The target is CcmA, an alphaproteobacterial protein involved in cell shape determination.

Target sequence: MFKNSESNGADSVNVSVIDDQMRITGTVVSDGDVILAGQLDGQIICNKLTVEDGAILNGSIETGEVVISGTVTGDVVSINAQIEASGHFEGDLKCIGIEVEAGAHVVAKFKKAPAKILKAAAKLETEAD

Starting minibinder sequence: GRLRLDLDVLNDDFEFDMNLEGGSATYENIKVSSDESEEETERQLRLLEQMLQDFLEKYNKNN

Computed backbone of the complex, before any changes:
Amino acid sequence: MFKNSESNGADSVNVSVIDDQMRITGTVVSDGDVILAGQLDGQIICNKLTVEDGAILNGSIETGEVVISGTVTGDVVSINAQIEASGHFEGDLKCIGIEVEAGAHVVAKFKKAPAKILKAAAKLETEAD
Amino acid sequence: GRLRLDLDVLNDDFEFDMNLEGGSATYENIKVSSDESEEETERQLRLLEQMLQDFLEKYNKNN
Repeated sequence: MFKNSESNGADSVNVSVIDDQMRITGTVVSDGDVILAGQLDGQIICNKLTVEDGAILNGSIETGEVVISGTVTGDVVSINAQIEASGHFEGDLKCIGIEVEAGAHVVAKFKKAPAKILKAAAKLETEAD
Repeated sequence: GRLRLDLDVLNDDFEFDMNLEGGSATYENIKVSSDESEEETERQLRLLEQMLQDFLEKYNKNN
């Protein structure tokens, strides 16, 4: 009788998890979201990146959104960046908007976001209207 | 508290340094450049400076 299993869960954004026992050197590319709880030395390109408290990223990030609760050193390119109270960022930041929680540690050079980020941000505003 | 800095209002190329440590915030080395007029470049520079001063004042006041 039951033919309508809960396959609607397959409609959600796919999330990949790099847990706290993983250490990756290289490039991680995903069309979905990534949660980094371990260590990455290199580059990550994804839709949304969450860097958990205790996680370490050395290198570069290219995303629509990044949330930093751990430690990031290097270059960030995103539409939006959020630095939580436990977050530490040092490096270059090319973003459209940044939110900072009290307690965050940010030592950064801000530069204008590249054209692809500006186009992506403009498209989001049009869709939100 | 949580504070937002929205940079999409700037049309010209820009860069600046910002240091947020221990609930204190400073900024340095503001630059704006454009292939547009010098008047537009100066307007964008003033806008960025005002945005940074407002952001940092709120951030520093909360600490």

All structures and binding outcomes here are computed predictions, with no measurements behind them.

Step 1. In the starting design, the first template, E15 on strand 2 forms a salt bridge with target K109 and lies against K111. What does the mutation E15V do?

Result: Predicted affinity holds about level, and the template stays. Valine rests against target K109, suggesting that nonpolar contact can stand in for the charge pair.

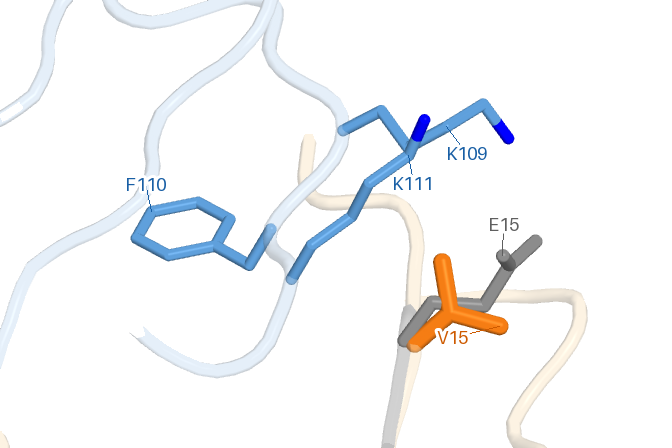
E15V beside target K109, F110 and K111, with the old side chain gray, the new one orange and target residues blue. In every panel, a dashed line is a polar contact in that particular model; the text follows the consensus of the predictions, so the two can differ.

Step 2. On binder strand 1, L3 makes a backbone hydrogen bond with target V100, and D6 grazes target I96. What follows from L3M with D6R?

Result: The variant ties in silico and is set aside. M3 adds side-chain contact with target V100 and R6 remains peripheral, while binder R4 loses target N80 and G97. Gain and loss may cancel.

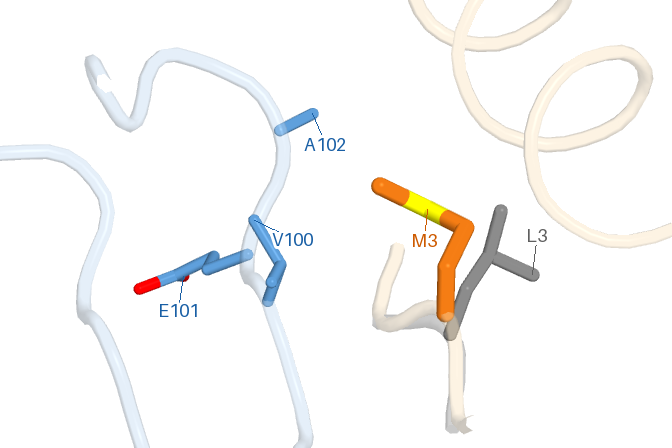
L3M near target V100, E101 and A102.

Step 3. Binder L3 and the loop residue L7 bond to the backbones of target V100 and I96, respectively. How do L3Y and L7F fare together?

Result: The design is predicted to bind far better and becomes the template. Both backbone bonds persist, and F7 nestles against target C95, I96 and F110. Binder Y59 reaches target A102, though R4 and D8 lose contacts with target E99 and I96. The phenyl ring plausibly fills a hydrophobic patch, but neither mutation is tested alone.

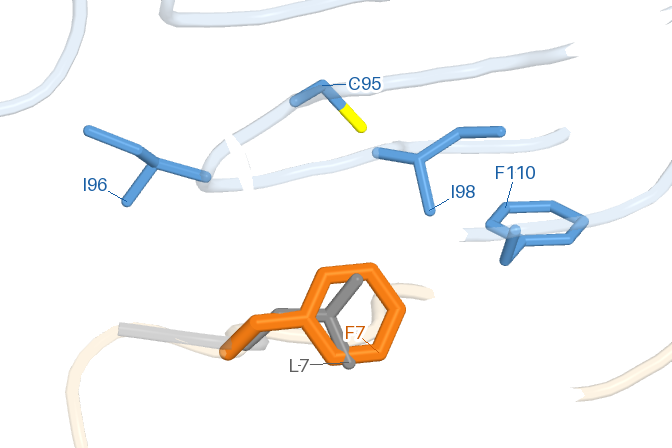
L7F among target C95, I96, I98 and F110.

Step 4. Binder R2, on strand 1, forms salt bridges with target E84, E99 and E101, while L20, on strand 2, sits against target V100 and V106. What happens with R2K and L20Y?

Result: Predicted affinity falls sharply, so the template stands. K2 keeps only the salt bridge to target E84. Y20 adds target A104, but binder E21 loses target V107. Lysine may span the acidic cluster less well than arginine, or tyrosine may be too bulky.

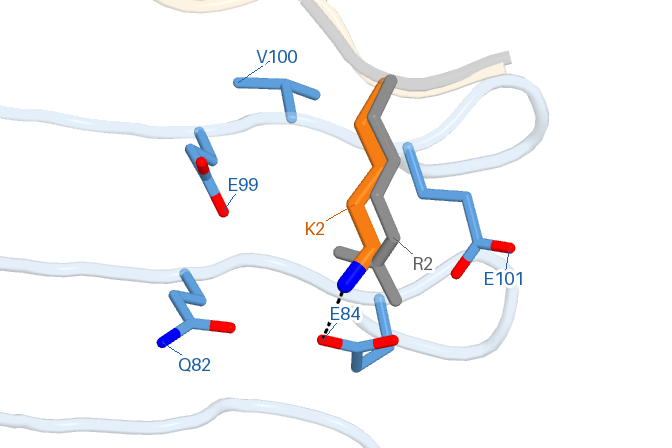
R2K facing target E84, E99 and E101.

Step 5. On strand 2, binder M18 touches target F110 and bonds to the backbone of A108. What if M18L is combined with L20E, at the leucine beside target V100 and V106?

Result: This pair is far inferior by the score and is dropped. No reliable pose emerges to show new contacts, but a charge against the valines is a likely cost.

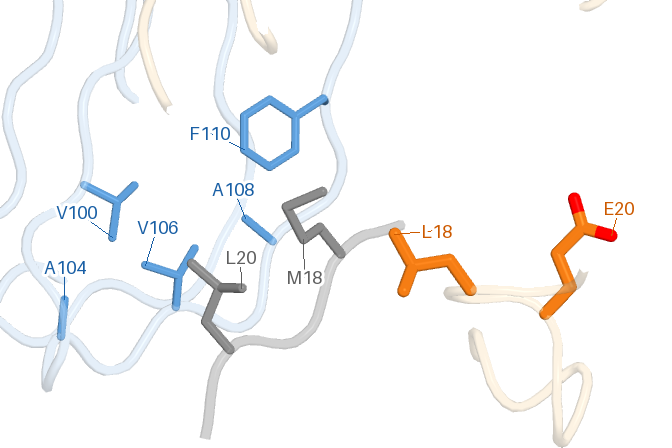
M18L and L20E laid onto the template's pose, near target V100, V106 and F110.

Step 6. How do M18K and L20F compare, replacing the same binder residues that cover target F110, V100 and V106?

Result: They underperform the template badly in silico and are discarded. The binder's placement is uncertain. Lysine may suit the nonpolar surface poorly, and phenylalanine may crowd it.

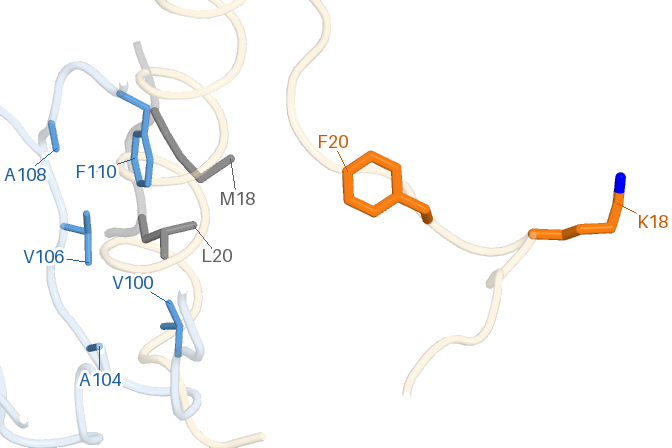
M18K and L20F overlaid on the template's pose, by target V100, V106 and F110.

Step 7. Binder D17, on strand 2, forms a salt bridge with target K109. What does reversing its charge with D17K do?

Result: The variant is predicted to bind about as well, leaving the template unchanged. K17 only brushes the target, and binder E15 trades its own salt bridge with target K109 for simple contact. These charge pairs appear dispensable.

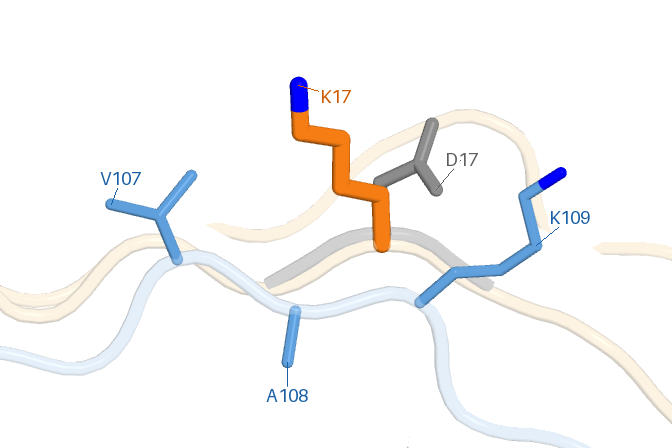
D17K next to target V107, A108 and K109.

Step 8. Binder F7 lies against target C95, I96 and F110, and Y59, in the binder's helix, touches target A102. What comes of F7P with Y59F?

Result: The pair is predicted to destabilize the complex greatly and is not kept. No dependable pose is found. Proline lacks both an aromatic ring and a backbone NH, a plausible cause, although the lost tyrosine hydroxyl could contribute.

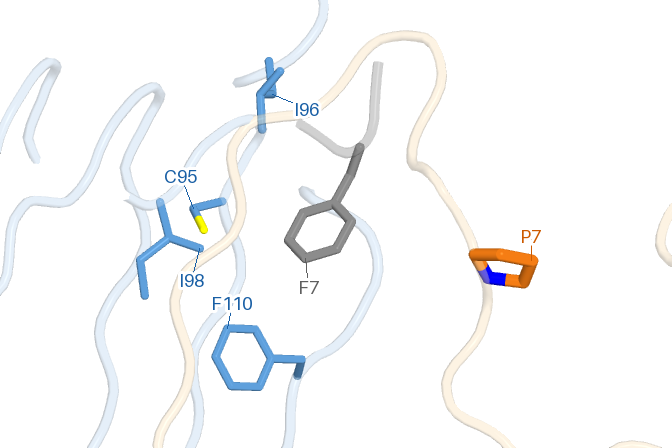
F7P placed on the template's pose, amid target C95, I96, I98 and F110.

Step 9. Binder N19, on strand 2, skims target V106 and V107, while S24, on strand 3, has no lasting target contact. What is the effect of N19K and S24K?

Result: Predicted affinity rises, and both mutations enter the template. K19 lies along target V107, while K24 stays out of contact. The hydrocarbon stem of K19 may suit the valine, though the two effects are not separated.

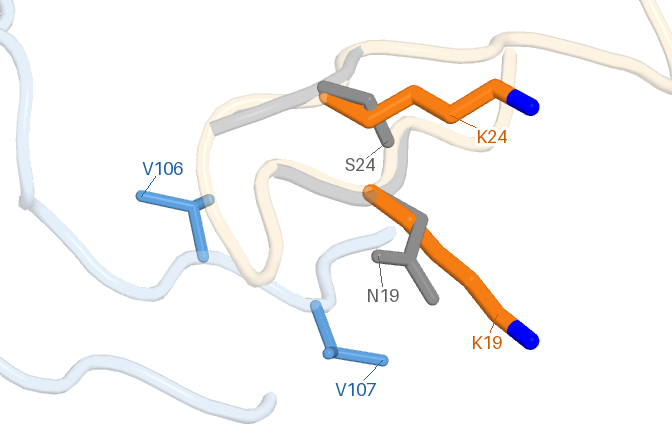
N19K and S24K, with target V106 and V107.

Step 10. Binder D12 sits in a loop, scarcely reaching target K112. How does D12A fare?

Result: It outperforms the template in silico and takes its place. A12 is just as peripheral. Binder D8 regains contact with target I96, and N11 loses a backbone hydrogen bond to target K112. These shifts do not clearly explain the gain.

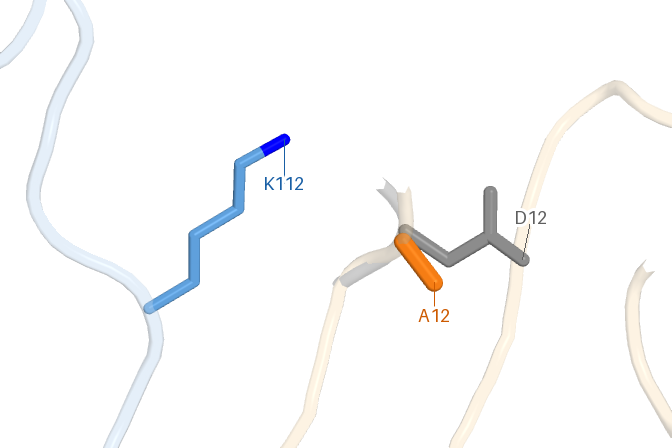
D12A near target K112.

Step 11. L45, in the binder's helix, makes no consistent contact with the target. What does L45Y change?

Result: The two designs are comparable by the score, so L45 stays. Tyrosine does not engage the target either, which probably explains the tie.

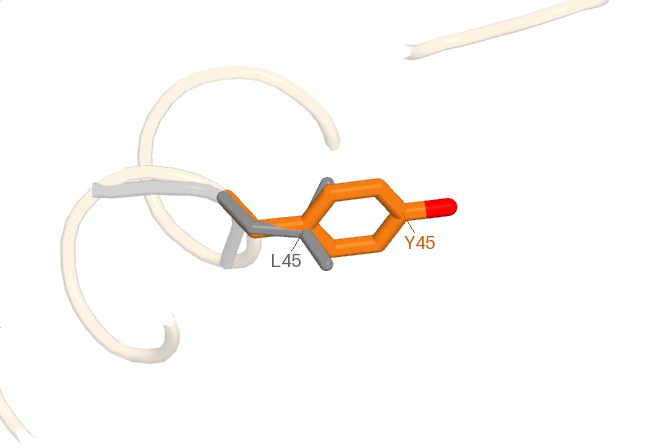
L45Y, with no target residue close enough to draw.

Step 12. On strand 2, binder F14 rests against target K111 and K112, and M18 against target F110. What happens with F14Q and M18Q?

Result: The variant is predicted to bind far worse and is left behind. It has no trustworthy pose. Polar amides probably replace these hydrophobic side chains poorly, but each mutation's share is unknown.

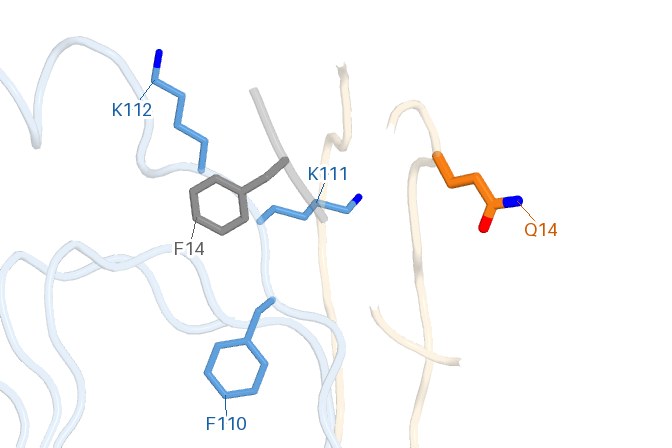
F14Q superimposed on the template's pose, beside target F110, K111 and K112.

Step 13. Binder Y3 bonds to the backbone of target V100, and F14 both covers target K111 and K112 and bonds to the latter's backbone. What do Y3I and F14D do?

Result: Predicted affinity falls steeply, and neither is retained. I3 keeps its backbone bond, whereas D14 loses its own and hardly meets the target. Binder F7, D8 and L10 gain contacts, but R2 and D13 lose salt bridges to target E101 and K112. Removing the F14 ring seems the likelier cause, though Y3I may contribute.

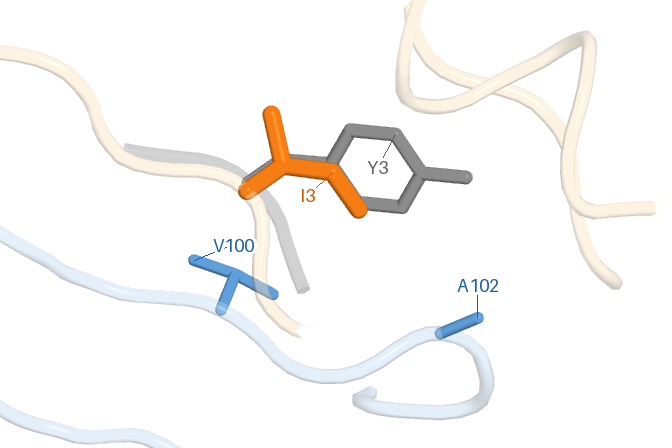
Y3I beside target V100 and A102.

Step 14. Binder F16, on strand 2, meets target F110 through both its ring and a backbone hydrogen bond. What about F16N?

Result: This mutation alone is predicted to destabilize the complex severely, so F16 stays. The backbone bond survives without the side-chain contact, suggesting that aromatic packing matters greatly here.

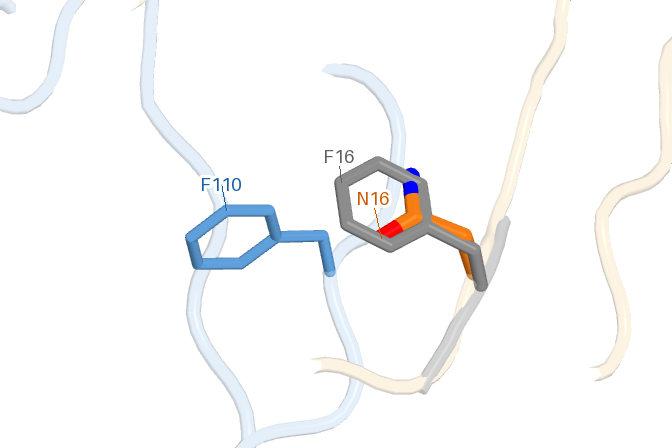
F16N opposite target F110.

Step 15. Binder L20 touches target V100 and V106. How does L20V compare?

Result: Predicted affinity is essentially unchanged, and the template keeps leucine. Valine loses target V100 but holds its packing and backbone bond with V106, while binder E21 loses target V107. A smaller aliphatic side chain apparently suffices.

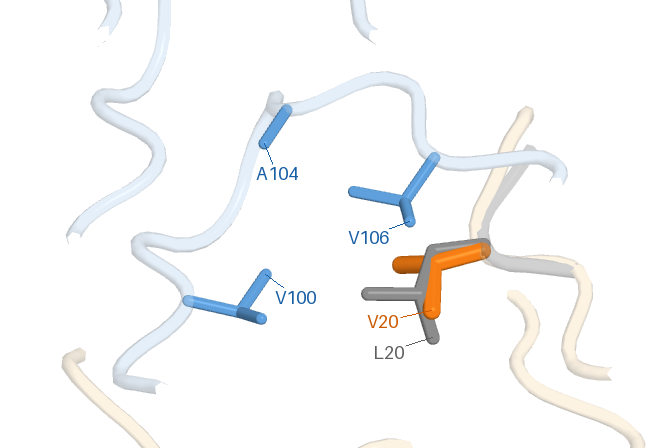
L20V near target V100, A104 and V106.

Step 16. The ring of binder F14 lies along target K111 and K112. What does F14E do on its own?

Result: It is inferior by the score and is not adopted. E14 keeps the backbone bond and contact with target K112 but loses K111. Binder neighbors gain contacts, yet D13 loses its salt bridge to target K112. These lysines seem to favor a ring against their stems over an opposite charge.

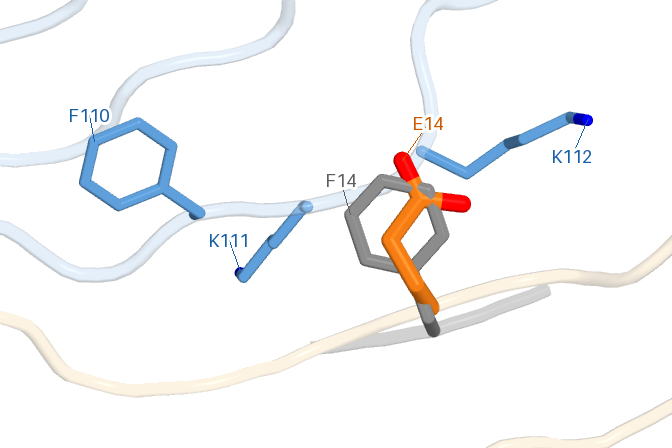
F14E alongside target F110, K111 and K112.

The best design overall carries L3Y, L7F, D12A, N19K and S24K, and is predicted to bind far better than the start, with a confidently modelled interface.

Final sequence: GRYRLDFDVLNADFEFDMKLEGGKATYENIKVSSDESEEETERQLRLLEQMLQDFLEKYNKNN

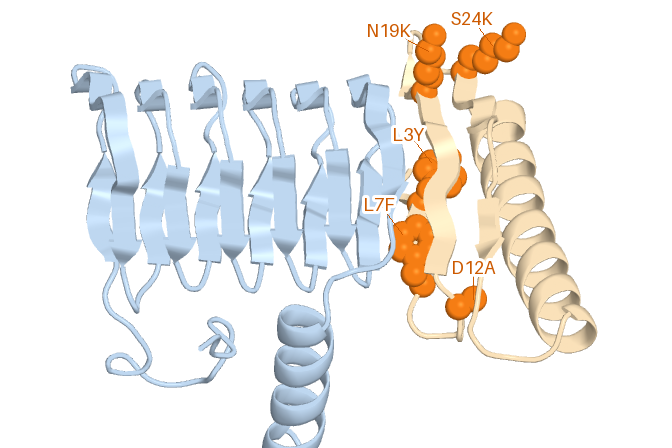
The final complex, with the target pale blue, the binder pale orange and side chains that differ from the start as orange spheres.

The predictions favor a binder whose strands pair with the target's backbone along I96 to A102 and V106 to K112, reinforced by hydrophobic side chains. The clearest preferences are for aromatic rings at binder position 16, against target F110, and position 14, against target K111 and K112. Paired mutations also point, less firmly, to phenylalanine at binder position 7, methionine at 18, lysine at 19 and arginine at 2, facing the target's glutamates. Binder position 20 accepts leucine or valine, and position 12 favors alanine over aspartate, while salt bridges to target K109 appear optional.

The predictions disfavor acidic residues at binder position 14 and asparagine at 16. On the weaker evidence of paired mutations, they also disfavor proline at 7, polar or charged residues at 18, and acidic or aromatic residues at 20.